# Reading a minibinder interface on a DUF1330 protein

The surface this binder covers is a patch of helices, strands and loops, with charged and nonpolar side chains lying close together. It belongs to a DUF1330 domain-containing protein, and the minibinder has 93 residues. All structures here are computed, so every binding effect is a prediction rather than a measurement.

Target sequence: MNNTQNPSYLVIRVRPDIEEEIDQYFSDVIKAATSKGAKLLGLERSSNVVIYEKGSIPFSTLILKWPEGQSISIDFWKSQIHKNIFNQLSIVFKKNIIAFTAEGLPDKGLIGDPIPTIASYEFNTSEVNSNKFILIIDGTVTKPKVIDKYREILFDIMQEQKSYYIVLTASEGIKMLHGKWNEDIFAISLWKSKKSVNDFWYGEKYQKTAIPLRIGAGEFTVIGFC

Starting binder: MEEFEPRDVLEFLRAVAELKPGRSASVDLEAGGYRKQLSGRIDPEENEVVLKGLPRRLFEGKDVQYSSSGYAFLTPEQFRALIREVEEEAARR

Co-folded model of the target and the binder:
């Protein structure tokens, strides 16, 4: 099928207590997925992530991008090549995997209403590969209307830092493949560097204008890595 | 309801309709090789039914508040209208 759909992201998380099989599984999945047209967006072990906010214990994380909708990510997960890799895993290891696809934003920005418009930069993979920092946010929201106000301020700050989301979604854009994800929001943003994230996260503008709205409106986990 | 069987959504909505105020219900539905969670609760202070997980398209063109966190806020009348709409879709199958 030849259509221009939003990119999709296969997200595979493994709880940090299961170390012996992680490297083999991630290596095998990356090899299989890239043979099917995926690009490796990010890979990091839980012990190496940068923790900005912790609502739960961070996971070892693999993120794979397809340029075409979520059906391709789902088809890969269901494919014989992935099943062969997955079925060799121990039952204990399988119980510690959380896997889902996330709907990505269009490469040129958000399409539609009523989430505030976020400019996304055209992405030239040959020019940005070595200087990116990935920020991943998920969590539960207890005061959705307050979080909407928070996001308006957040988007203004991110635009000033020339960062952008590649995933900004609620449960509507999440399709579960294995395990459970019982959160309200999931977001992935790209930044020029860890310094850019730190300048934003620890910066006076964010801390004074955005954080007060966030406190008490939800519980989030925010981690980053290259 | 492209991704879900209308009868499964209807069963969920009816379960939400029977909730006591301040209580919630959720269900995991299977569709096309993946799972999605629906949840709902009754907010007695705002006299609203609060739903999560249903596609945004279901509420477009209606006077229904929909947050960026994926929550739809329906009056009791809007909620009853939603149930009727899904009942009609289920009957077409």

Each trial alters the parent sequence, meaning the best design so far, and is compared with it.

## Trial 1

Q: What verdict would you give Q to Y at position 65 for predicted binding?

A: Favourable; predicted binding goes up. On the binder's fourth strand, Q65 rests against target K145 and hydrogen-bonds to it. Tyrosine stays against K145 but bonds to target D148 instead, so its ring and hydroxyl plausibly serve both helix residues at once. Y65 joins the parent sequence.

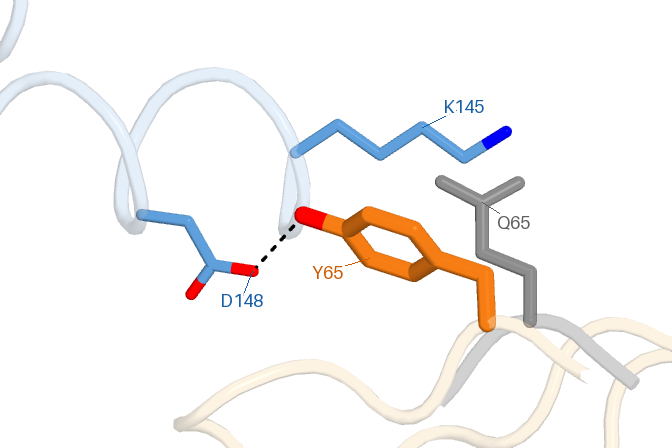
Q to Y at position 65 beside target K145 and D148, with the old side chain gray, the new one orange and target residues blue. Throughout, dashed lines are the polar contacts of just the one model drawn; a bond that most other predictions lack is treated as absent in the text.

## Trial 2

Q: Is Y to K at position 71 expected to increase affinity?

A: No; a large decrease is expected. Binder Y71, on the fifth strand, lies against target P144 and D184 and hydrogen-bonds to D184. Lysine forms a salt bridge with D184 and bonds to the target's V141 backbone, but leaves P144. Binder E48 and F73 also lose target K145. The new polar contacts apparently cannot replace a ring.

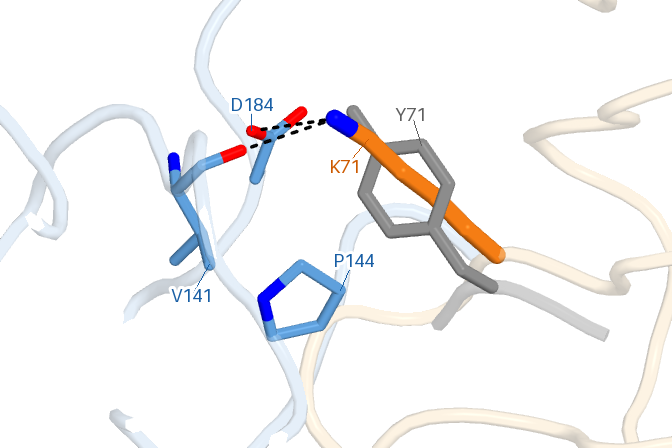
Y to K at position 71, with target V141, P144 and D184.

## Trial 3

Q: Suppose someone swapped in S to Y at position 68 and S to I at position 69. Would that be a predicted upgrade?

A: No, a large predicted downgrade. In this binder loop, S68 hydrogen-bonds to target D148 and R151, while S69 nestles against target V141 and I185. The variant cannot be placed reliably, so its contacts are unknown. Crowding is plausible, but neither change can be singled out.

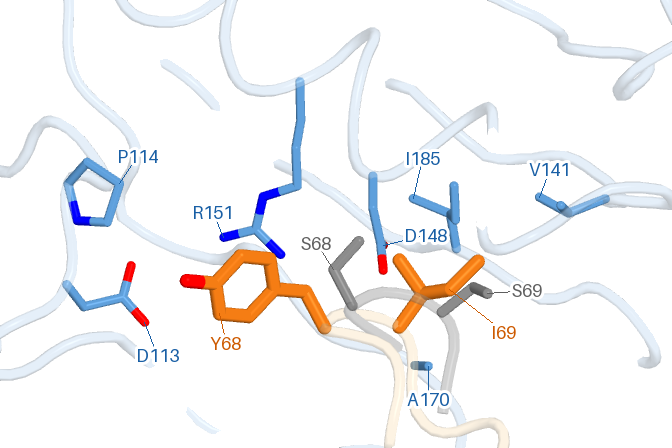
S to Y at position 68 and S to I at position 69, near target V141, D148, R151 and I185.

## Trial 4

Q: Are K to R at position 36 and S to T at position 69 a predicted upgrade over the parent sequence?

A: No, the prediction is a sideways move. On the binder's second strand, R36 still touches target E172 but lacks lysine's hydrogen bonds to the S171 and E172 backbone. Binder T69 keeps serine's contacts with target V141 and I185, suggesting room for an extra methyl group. The parent sequence stays.

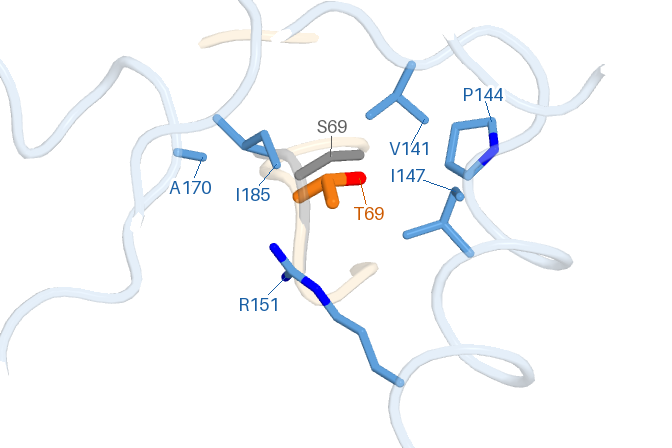
S to T at position 69, with target V141 and I185.

## Trial 5

Q: Do E to R at position 3 and E to P at position 48 improve predicted binding?

A: No, they are a predicted regression. Binder loop residue E3 only grazes target K175, and arginine finds no lasting contact. On the third strand, proline removes binder E48's salt bridge with target K145, which binder F73 also stops touching. The lost charge pair or a strained strand could be responsible, though the changes are not tested separately.

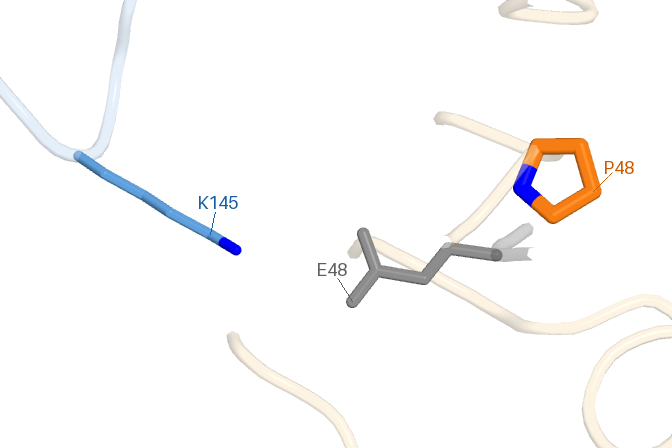
E to P at position 48, with target K145.

## Trial 6

Q: How would you judge Y to D at position 34 with Y to M at position 71 for predicted binding?

A: Unfavourable; predicted binding goes down. Binder Y34, on the second strand, leans on target I74 and K175, whereas the short aspartate only skims that area. Binder M71 keeps target P144 but loses D184. Two rings disappear together, and either loss may matter.

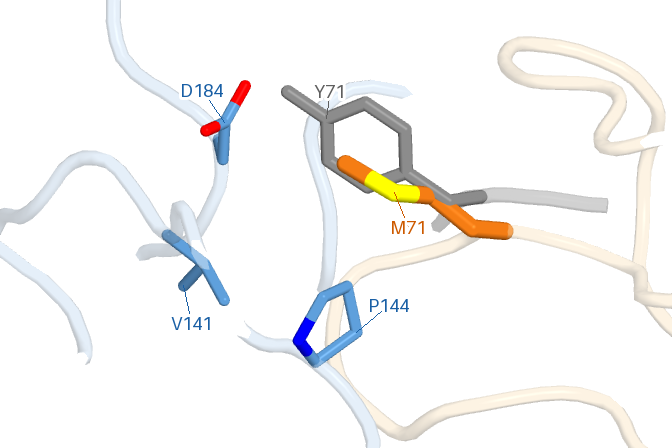
Y to M at position 71, with target V141, P144 and D184.

## Trial 7

Q: Are E to Y at position 3 and L to H at position 54 expected to raise affinity?

A: No; a large decrease is expected. Both binder loop positions make only glancing contacts: position 3 shifts from target K175 to E172, and position 54 stays near E172. These contacts do not explain the drop.

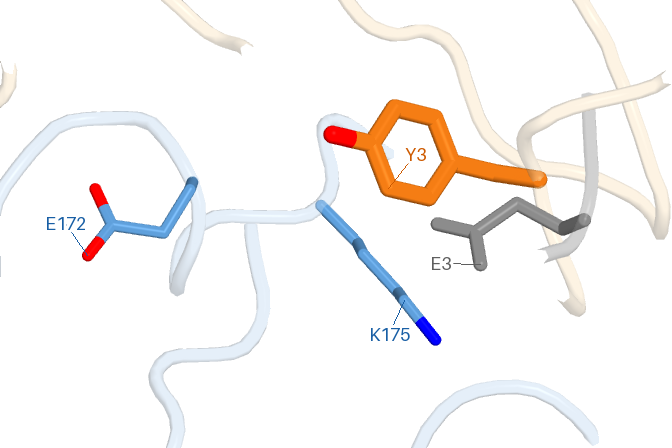
E to Y at position 3, with target E172 and K175.

## Trial 8

Q: Suppose the binder took K to E at position 52 and S to L at position 68. Would predicted binding be upgraded?

A: No, it is a predicted downgrade. Binder K52, on the third strand, forms a salt bridge with target D184; glutamate puts a like charge there and probably repels it. Binder L68 keeps the backbone hydrogen bonds to target D148 and R151 and reaches F155, but lacks serine's side-chain bonds. Both changes could contribute.

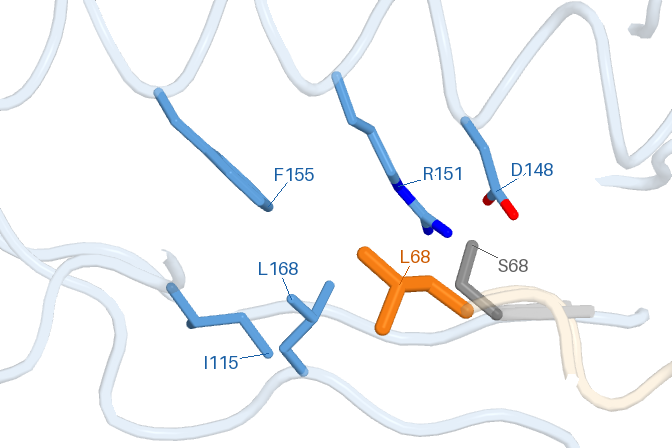
S to L at position 68, with target D148, R151 and F155.

## Trial 9

Q: Are K to N at position 52 and S to H at position 68 a predicted upgrade on the parent sequence?

A: No, the prediction is a downgrade. Binder N52 gives up target D184 for a hydrogen bond to S171. Binder H68 touches target P114, D148 and F155, but of serine's hydrogen bonds it keeps only the backbone one to D148. The added bulk seems not to repay the lost polar contacts.

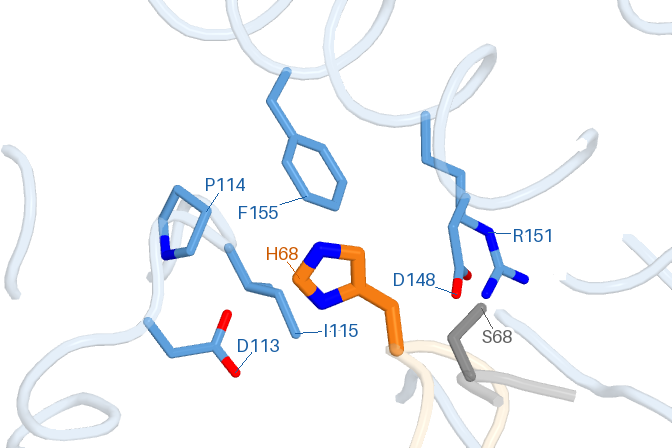
S to H at position 68, with target P114, D148, R151 and F155.

## Trial 10

Q: Does the variant with Y to R at position 34 and Y to F at position 66 improve predicted binding?

A: No, it is a predicted regression. Binder R34 keeps target K175 but loses I74, a nonpolar partner probably better suited to a ring. On the fourth strand, binder F66 loses tyrosine's faint contact with target E172. Position 34 is the likelier cause, though it is not isolated.

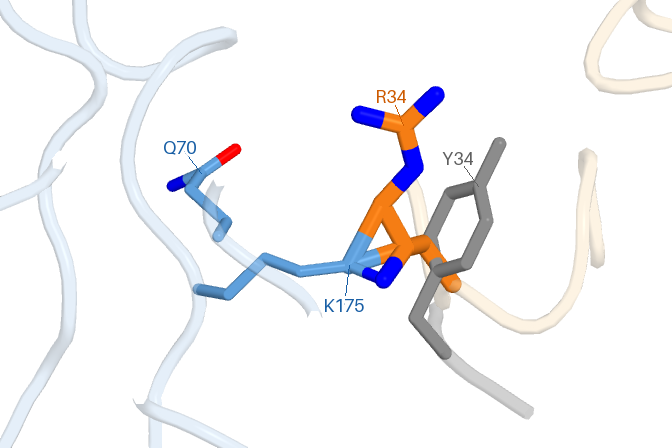
Y to R at position 34, with target Q70 and K175 and the old binder overlaid on the new pose.

## Trial 11

Q: What is your verdict on F to A at position 73 for predicted binding?

A: Strongly unfavourable; predicted binding falls steeply. Binder F73, on the fifth strand, covers target P144 and K145. With alanine, no dependable binding arrangement emerges. The ring presumably anchors the binder here, and may support its fold too.

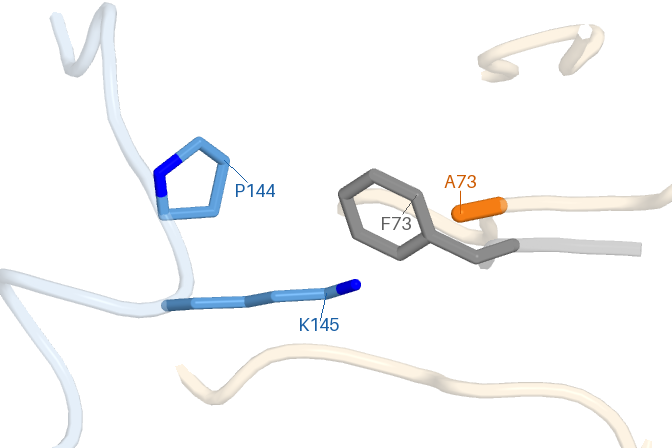
F to A at position 73, with target P144 and K145.

## Trial 12

Q: Is K to H at position 52 expected to increase affinity?

A: No; essentially no change is expected. Binder H52 replaces lysine's salt bridge to target D184 with a hydrogen bond, suggesting that a polar link can suffice without a full charge. The parent sequence keeps K52.

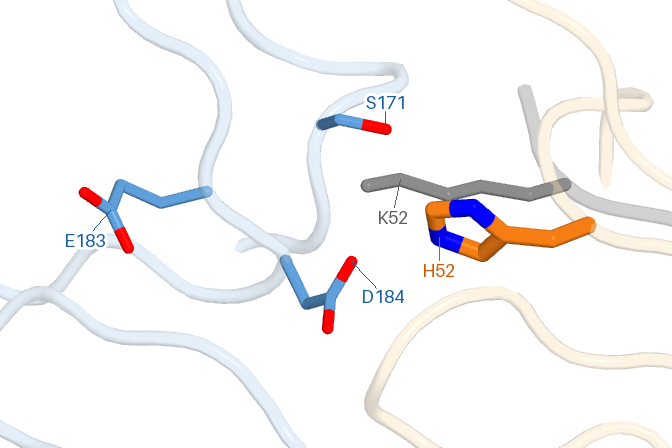
K to H at position 52, with target S171, E183 and D184.

## Trial 13

Q: Suppose someone introduced G to M at position 33 and Y to I at position 71. Would that be a predicted upgrade?

A: No, a large predicted downgrade. In a binder loop, M33 presses against target I74 and K78, which glycine only brushes. Binder I71 keeps target P144 but loses D184. The missing ring may be costly, and so may losing glycine's flexibility.

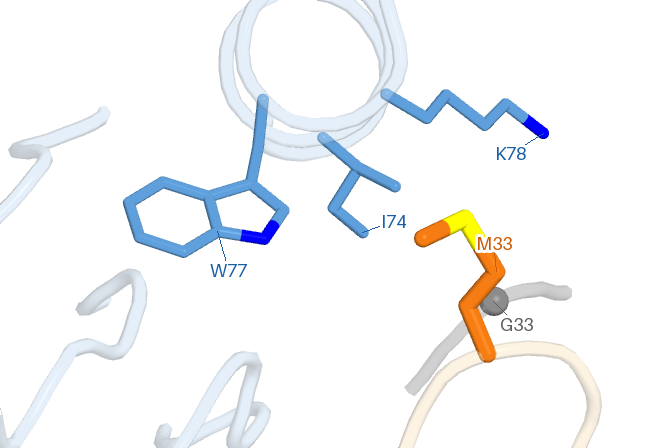
G to M at position 33, with target I74, W77 and K78.

## Trial 14

Q: Are K to M at position 36 and Y to L at position 71 a predicted upgrade over the parent sequence?

A: No, the prediction is a large downgrade. Binder M36 lies against target E172 and K175 without lysine's hydrogen bonds. Binder L71 scarcely reaches target P144, and binder E48 and F73 lose target K145. The resemblance to trial 2 points toward position 71, without proving it.

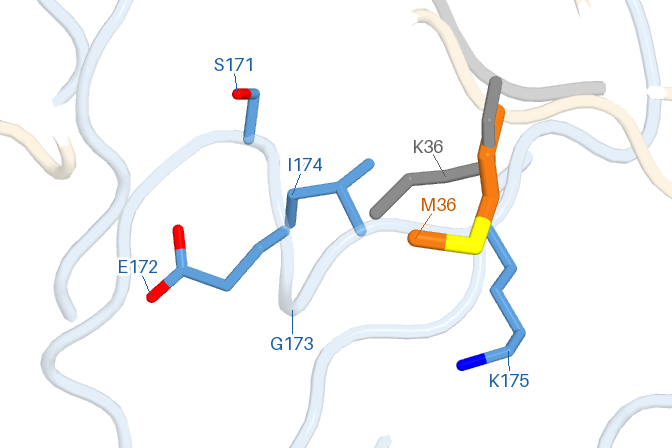
K to M at position 36, with target S171, E172 and K175.

## Trial 15

Q: Do Y to F at position 34 and K to Y at position 36 improve predicted binding?

A: Yes, they are a predicted improvement. Binder F34 keeps target I74 and K175, so the hydroxyl looks dispensable. Binder Y36 trades bonds to the target's S171 and E172 backbone for one to K175, and removes a positive charge near that lysine, which may help. The gain comes despite binder R35 losing hydrogen bonds to target M176 and G179. Both changes enter the parent sequence and share the credit.

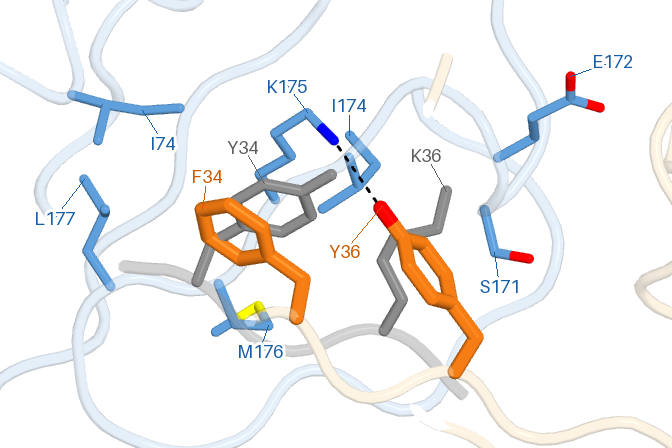
Y to F at position 34 and K to Y at position 36, with target I74, E172 and K175.

## Trial 16

Q: How would you rate R to K at position 41 with Y to F at position 71 for predicted binding?

A: Favourable; predicted binding goes up. Position 41, on the binder's second strand, has no lasting target contact with either residue. Binder F71 stays against target P144 and D184 without tyrosine's hydrogen bond, suggesting that the ring is what counts. Elsewhere, binder F34 gains target M176, and binder R56 a backbone bond to target E172. Both changes are kept, though their separate effects are unknown.

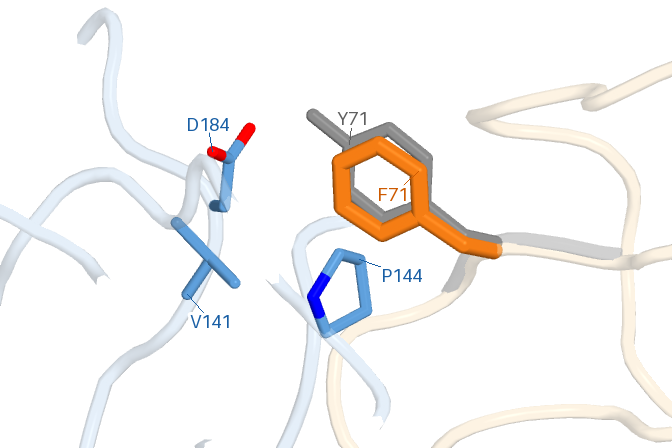
Y to F at position 71, with target V141, P144 and D184.

## What this target wants

The best design comes from trial 16 and carries F34, Y36, K41, Y65 and F71. It is predicted to bind far better than the start, with a confidently modelled interface.

Final binder: MEEFEPRDVLEFLRAVAELKPGRSASVDLEAGGFRYQLSGKIDPEENEVVLKGLPRRLFEGKDVYYSSSGFAFLTPEQFRALIREVEEEAARR

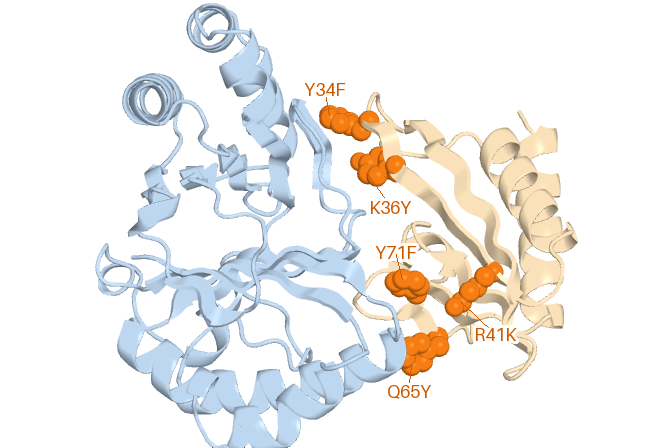
The final complex, with the target pale blue, the binder pale orange and side chains that differ from the start as orange spheres.

The predictions favor aromatic rings at the heart of the binder's interface: F71 and F73 over target P144, Y65 between target K145 and D148, and F34 against target I74, K175 and M176. Y65 and F73 have the cleanest support for their roles, along with a ring at position 71, because single changes test them. Tyrosine at position 36 is favored in company with F34.

Around these rings, the predictions favor small polar residues in the binder loop, with S68 bonding to target D148 and R151, and serine or threonine at position 69 beside target V141. Binder E48 complements target K145, while lysine or histidine at position 52 suits target D184.

The computed outcomes argue against non-aromatic residues at positions 71 and 73. Less certainly, since these changes come in pairs, they also disfavor charged residues at position 34, bulk at position 68, proline at position 48 and a negative charge facing target D184.